The target was a CDC48 N-terminal subdomain domain-containing protein from Thermoproteaceae.

Target sequence: MSEGKPSESKPARKLLIPSFLTPSGIRPEEKRERRERRLRIRRRSDVDEGKAKMNPETMKELEIRDKVEVVLVGGGSRERRYVFTVIPSEDVPRNEVWCNEEEMRRLGVADNSIATVRAPRE

Starting nanobody, numbered sequentially: EVQLVESGGGLVQAGGSLRLFCAASGFTVSYWSMAWLRQAPGKRREWVALITSSGSTNYADSVKDRFTISRDNAKNTVSLQMNSLKPEDTAIYFCARNFTKEPDLWGQGTQVTVSS

Folding the sequences together gives this model.
């Protein structure tokens, strides 16, 4: 399977992490699945639409780099999944993800809502 | 999909100047801490210059006051202006994206050779 690389270029993300940068402290958590965590959404005016701010250490633990998937269960038990461009920010508490206030209002997401946060597939 | 590509290397006489460029694709450089590193033959890769997402800069002592890191958000590039070059600056120069104080992405590098 061509593993999410439709172009002929090399998969820079996976192959450009030198071996000396491989974290020796990562514990394999029985994962065939993406690492995920339930975080509190904060609605912020200092986050642009389409973006999410996250604590860098949380991003590292969840293997999130450029994009983040935020998963909410709405009425009717349907999952709603949104992908945002992530901006690392040390100001964000580890248990939070900061999202644009007007965007969240439009999506019907209240401040302090709990969502599952993870790296998007491919 | 995410990529860094360095350019601008070459041969230059001691005392001369070069400007290196790093083009980023697949991500926005201004959201990240970006750095230049270099590796001379037979030596360990060493940090040269850093620019944070807020625009703060930091330099290795060996290049301070001679090198300047800068960022062009419109072109999504980072550059390194190198002045007063010395033979000991001869190295392969790598552009890197820093994450949690370590590079998590870098390119293939561009050779800088300073002749005496």
């Amino acid at each position: 399977m061509s593993e999410g690389k439709p172009s002929e270029s090399k998969p820079a993300r996976k192959l450009l992490i030198p071996s000396f940068l491989t974290p020796s402290g990562i514990r394999p958590e029985e994962k065939r699945e993406r690492r995920e965590r339930r975080l509190r959404i904060r609605r912020r005016s200092d986050v642009d639409e389409g973006k999410a701010k996250m604590n860098p250490e949380t991003m590292k633990e969840l293997e999130i780099r450029d994009k983040v998937e935020v998963v909410l269960v709405g009425g009717g038990s349907r999952e709603r999944r949104y992908v945002f461009t992530v901006i690392p920010s040390e100001d964000v508490p580890r248990n939070e993800v900061w999202c644009n206030e007007e965007e969240m209002r439009r999506l019907g997401v209240a401040d302090n809502s709990i969502a599952t946060v993870r790296a998007p597939r491919e | 999909e995410v990529q860094l590509v360095e350019s601008g290397g070459g041969l230059v006489q001691a005392g001369g100047s070069l400007r290196l460029f790093c083009a980023a694709s697949g991500f926005t450089v201004s959201y990240w801490s970006m750095a230049w590193l270099r590796q001379a033959p037979g030596k360990r890769r060493e940090w040269v210059a850093l620019i944070t997402s807020s625009g703060s800069t930091n330099y290795a002592d060996s290049v301070k006051d001679r090198f300047t890191i800068s960022r062009d958000n419109a072109k999504n590039t980072v550059s390194l202006q190198m002045n007063s070059l010395k033979p000991e600056d001869t190295a392969i120069y790598f552009c890197a994206r820093n994450f949690t104080k370590e590079p998590d992405l870098w390119g293939q590098g561009t050779q800088v050779t300073v002749s005496s």

All structures and outcomes here were computed, not measured by experiment.

## Step 1

Benchmarked against the template (the best design so far, initially the starting nanobody), Y31D+N98M+T100V ranked about equally for predicted binding. In CDR1, Y31 had rested on the target's K51, T85 and I87; aspartate kept I87 and formed a salt bridge with K51. In CDR3, position 98 made no stable contact either way, and V100 met the target's P56 and K60 as threonine had. The swaps were not kept.

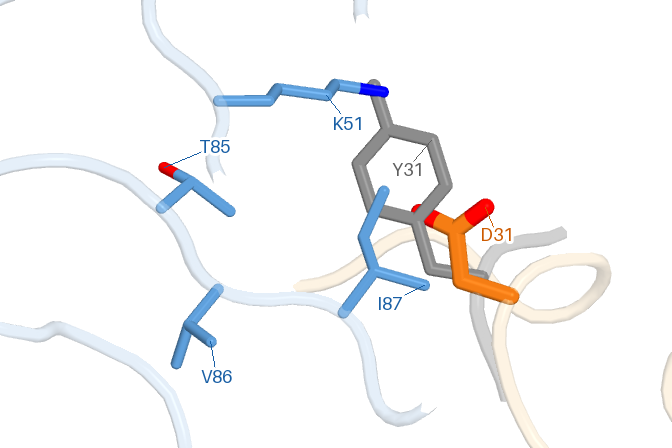
Y31D beside target K51, T85, V86 and I87, with the old side chain gray, the new one orange and target residues blue. Dashes in these pictures mark polar contacts in a single prediction; the discussion ignores those that don't recur across predictions.

## Step 2

The predicted binding call for T28E+F99L+T100V was a gain, and this variant became the template. In CDR1, T28 had made no lasting contact, whereas glutamate paired with the target's K51. In CDR3, L99 kept phenylalanine's contacts with the target's helical P56, M59 and K60 but let go of R65, while V100 added E57.

As the pose shifted, binder E102 gained a salt bridge to target K60, and binder Y31 and W32 left target K51 and R65, respectively. The new charge pairs plausibly helped, but no single swap could be credited.

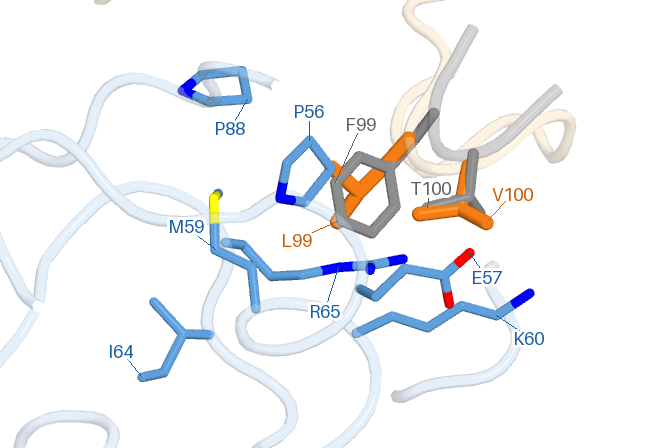
F99L and T100V with target P56, E57, M59, K60 and R65.

## Step 3

According to the prediction, F27I bound worse than the template and was dropped. In CDR1, F27 had only grazed the target's D66, and isoleucine made no consistent contact. So faint a touch seemed a poor explanation; the ring may instead have supported the loop's shape.

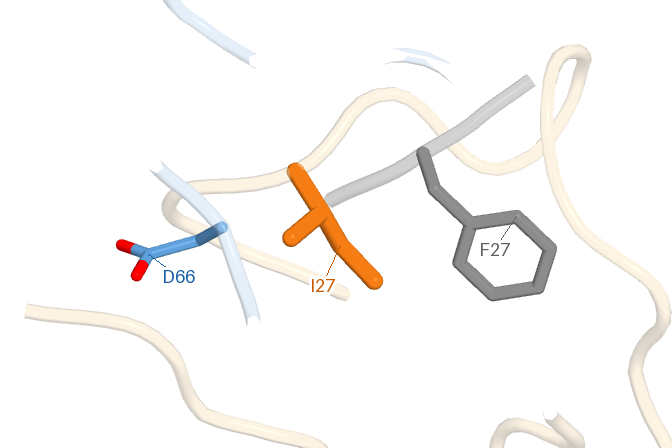
F27I near target D66.

## Step 4

Y31H was predicted to be roughly neutral for binding, so the template stood. Histidine lay against the target's strand residue I87 just as tyrosine had, suggesting that a smaller, more polar ring could serve there.

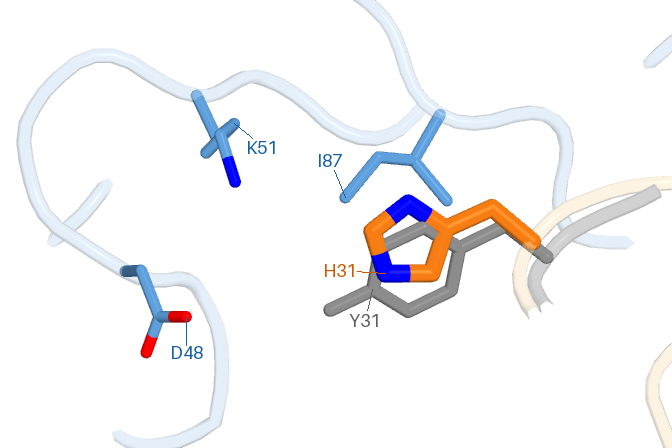
Y31H with target D48, K51 and I87.

## Step 5

Set against the template, V100A ranked about level in predicted binding and was not adopted. Alanine still reached the target's P56, E57 and K60, although the binder's neighboring L99 lost K60. A methyl group was apparently enough against this stretch of helix.

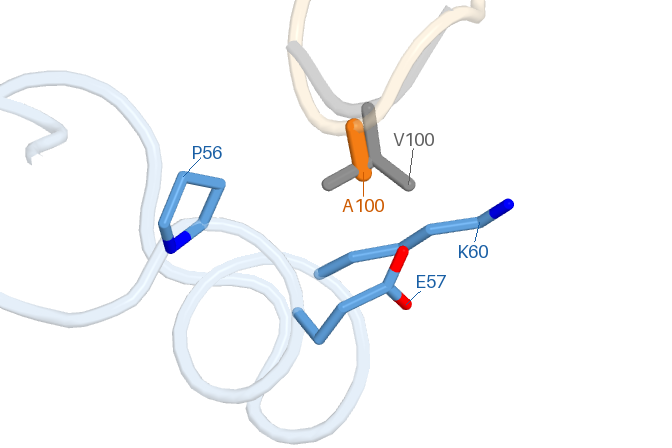
V100A with target P56, E57 and K60.

## Step 6

For Y31W, the computed call was essentially no change, and tyrosine stayed. The larger ring spread from the target's I87 onto K51 and T85, but the binder's E28 lost its salt bridge with K51. The extra packing and the lost charge pair may have canceled out.

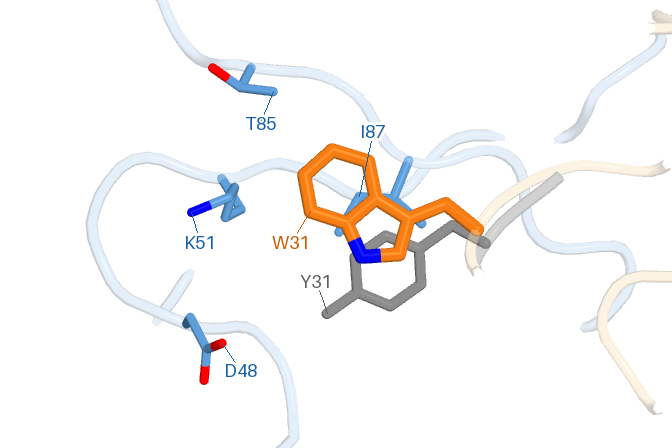
Y31W with target D48, K51, T85 and I87.

## Step 7

F27G was predicted to bind worse than the template and was set aside. The light touch on the target's D66 disappeared and the pose moved. Glycine removes the side chain and frees the backbone, so the result again fitted a structural role for phenylalanine in CDR1.

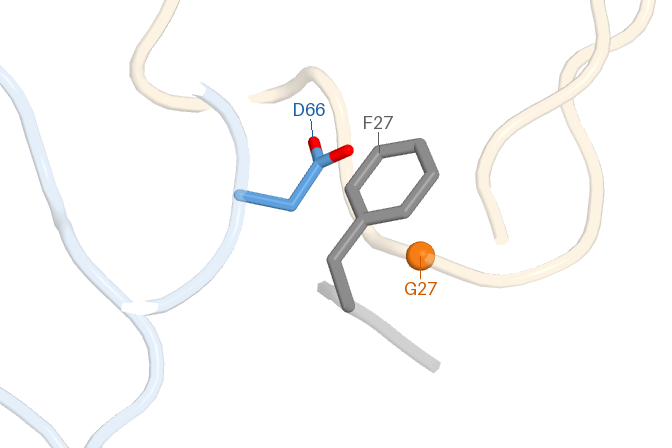
F27G near target D66.

## Step 8

The modelled effect of D104L on binding was strongly unfavorable, and it was discarded. In CDR3, D104 had lain against the target's loop residue R65 and formed a salt bridge with it. With leucine, the binder could not be placed reliably, perhaps because a nonpolar side chain made a poor neighbor for the charged arginine.

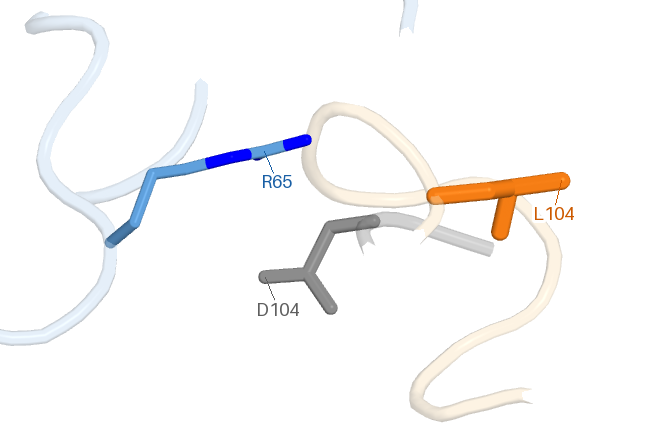
D104L, overlaid on the template's pose, beside target R65.

## Step 9

Compared with the template, F27Y+Y31F+R97V ranked far lower for predicted binding and was not kept. No dependable pose emerged. The CDR1 swaps only added or removed a hydroxyl, near the target's D66 and I87 respectively, while R97V in CDR3 took away the binder's salt bridge partner for D66. That made R97V the likeliest cause, though this step did not isolate it.

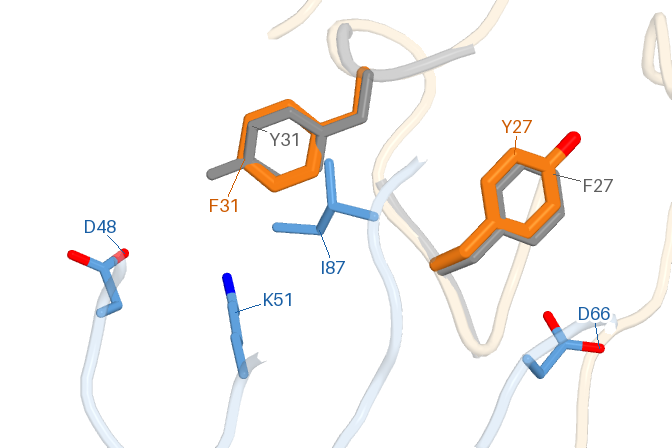
Y31F and F27Y, overlaid on the template's pose, with target D48, K51, D66 and I87.

## Step 10

The predicted call for D104F was a large loss of binding, leaving the template unchanged. An aromatic ring can stack on arginine, yet replacing the salt bridge to the target's R65 with one left the binder's placement uncertain. As with leucine, a bulky hydrophobic group seemed ill suited here.

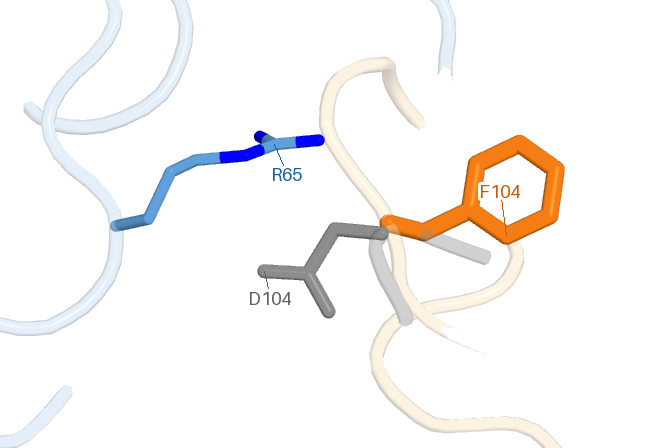
D104F, overlaid on the template's pose, beside target R65.

## Step 11

By the prediction, Y31N bound much like the template and was not carried forward. Asparagine preserved tyrosine's contact with the target's I87, so this position evidently did not need a ring at all.

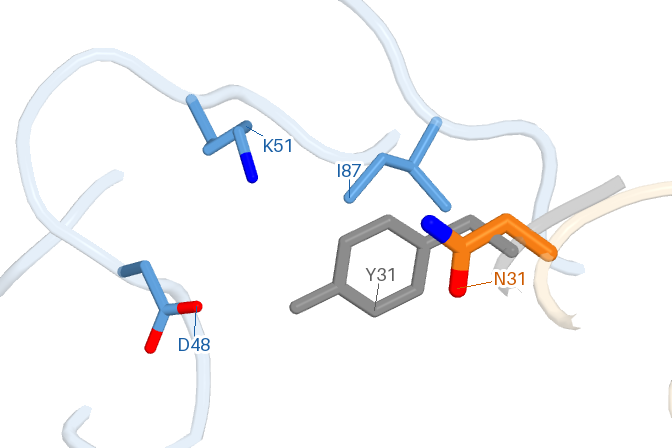
Y31N with target D48, K51 and I87.

## Step 12

R97Y came out as strongly unfavorable for predicted binding and was dropped. The binder's R97 had formed a salt bridge with the target's D66, and uncharged tyrosine gave no trustworthy pose. Made alone, this swap pointed to the arginine as an anchor on that target loop.

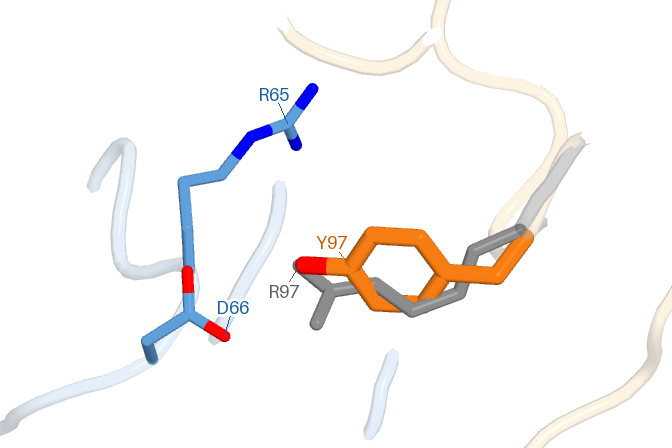
R97Y, overlaid on the template's pose, with target R65 and D66.

## Step 13

Relative to the template, F27A ranked far lower for computed binding and was not adopted. Yet in the shifted pose alanine packed against the target's D66, which phenylalanine had merely brushed, and binder R97 gained a hydrogen bond to the backbone of target R65. These contacts explained neither the loss nor why it exceeded glycine's.

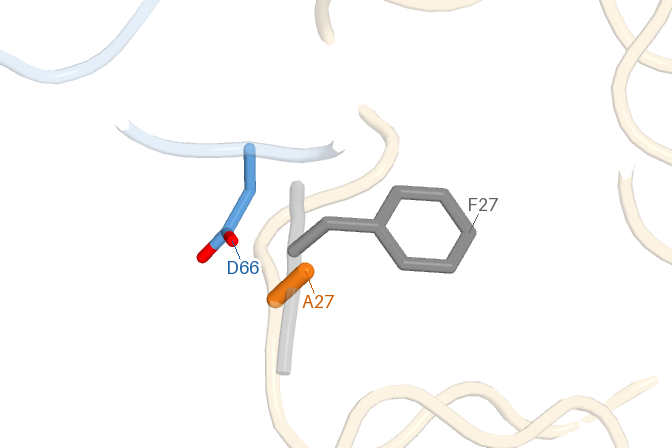
F27A near target D66, with the old binder overlaid on the new pose.

## Step 14

For R97P, the prediction called a large loss of binding, and the template stayed. Proline could not maintain the salt bridge with the target's D66, and no credible pose was found. It may also have distorted the base of CDR3, but the missing charge was what it shared with tyrosine and valine.

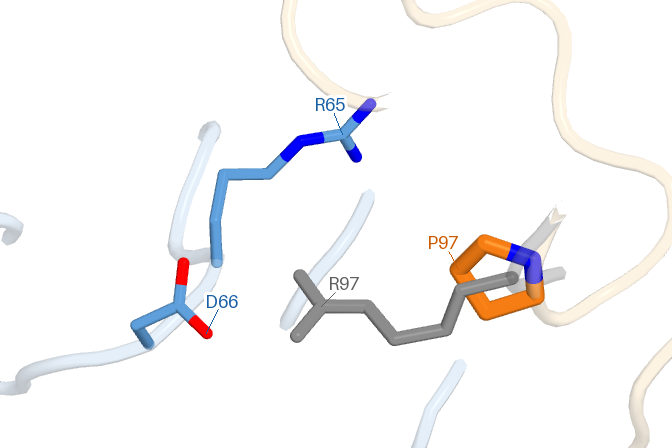
R97P, overlaid on the template's pose, with target R65 and D66.

## Step 15

According to the prediction, D104Q bound better than the template, and it became the new one. Aspartate's salt bridge and packing with the target's R65 gave way to a hydrogen bond from the backbone of Q104. In the shifted pose, binder R97 also hydrogen-bonded to the R65 backbone while holding D66. Taken with leucine and phenylalanine, this suggested that position 104 needed polarity rather than negative charge.

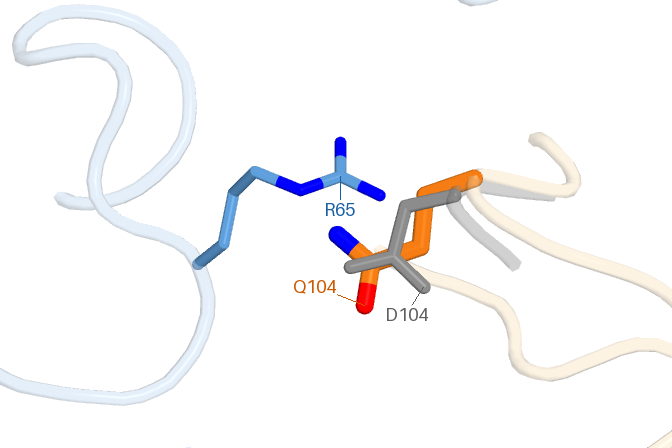
D104Q beside target R65, with the old binder overlaid on the new pose.

## Step 16

The computed effect of R97Y+L99F+Q104E on binding was strongly unfavorable, and none of the swaps was kept. Phenylalanine returned opposite the target's P56, M59 and K60, and an acid opposite R65, but no reliable pose resulted. R97Y, which removed the binder's links to R65 and D66, had done as much alone, so little could be learned about the other swaps.

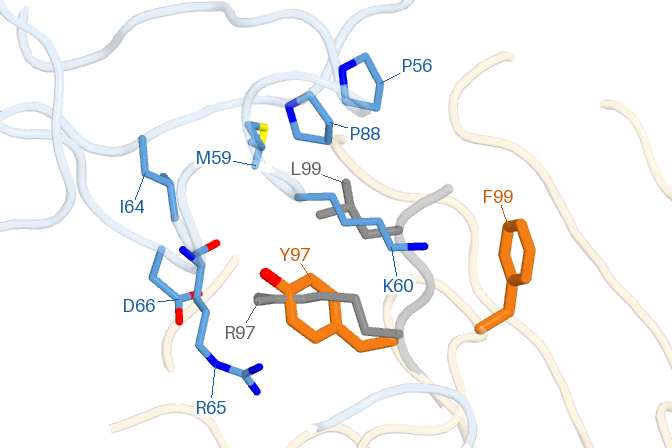
L99F and R97Y, overlaid on the template's pose, with target P56, M59, K60, R65 and D66.

## Step 17

Benchmarked against the template, R97I+L99F+L105N ranked far lower for predicted binding and was discarded. The binder again could not be placed with confidence. Its L105 had only skimmed the target's R65, and F99 had been tolerated on the helix in the starting design, so losing R97's hold on R65 and D66 was the probable cause.

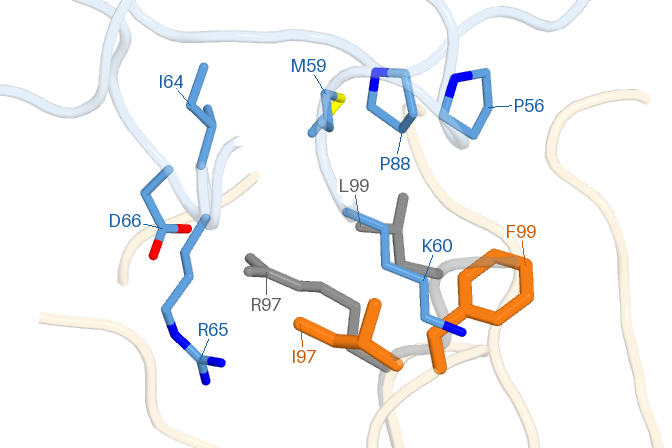
L99F and R97I, overlaid on the template's pose, with target P56, M59, K60, R65 and D66.

## Step 18

The predicted binding call for L99F+V100T+Q104D, which restored the starting CDR3, was a loss, and the template stood. F99 regained the target's R65 and D104 its salt bridge there, but T100 no longer reached target E57. Binder W32 also lost its packing on target M59, and binder E102 its salt bridge with target K60. The binder seemed to sit less well on the helix, though the swaps' shares could not be separated.

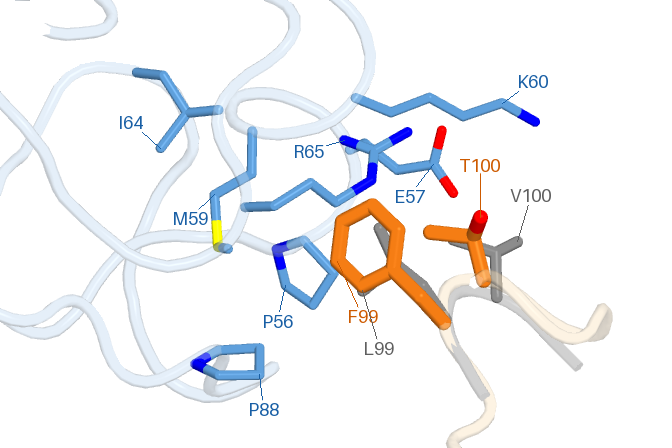
L99F and V100T with target P56, E57, M59, K60 and R65, the old binder overlaid on the new pose.

## The final design and what the target favored

The best design overall was the step 15 template, carrying T28E+F99L+T100V+D104Q. It was predicted to bind better than the starting nanobody, with a confidently modelled interface.

Final sequence: EVQLVESGGGLVQAGGSLRLFCAASGFEVSYWSMAWLRQAPGKRREWVALITSSGSTNYADSVKDRFTISRDNAKNTVSLQMNSLKPEDTAIYFCARNLVKEPQLWGQGTQVTVSS

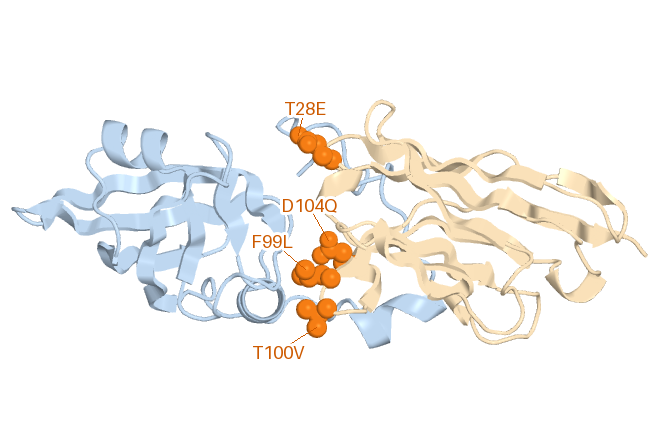
The whole final complex, with the target pale blue, the binder pale orange and side chains that differ from the start as orange spheres.

Above all, the predictions favored arginine at binder position 97, pairing with the target's D66 and hydrogen-bonding to the R65 backbone. At binder 104, beside R65, they favored a polar side chain, glutamine over aspartate.

On the target's helix, the preferred combination put leucine at binder 99 against P56, M59 and K60, and a small nonpolar residue, valine or alanine, at 100. Binder glutamates 28 and 102 paired with target K51 and K60, although neither was tested alone. Binder W32 covered target M59 and P88, and framework W106 and Q108 rested on target L16. Binder position 31 was permissive: tyrosine lay on target I87 and finally hydrogen-bonded to K51, but histidine, tryptophan and asparagine had done about as well.

The predictions argued against replacing the binder's R97, putting a bulky hydrophobic residue at 104, or trading F27 for a smaller, nonaromatic residue, even though that ring hardly touched the target.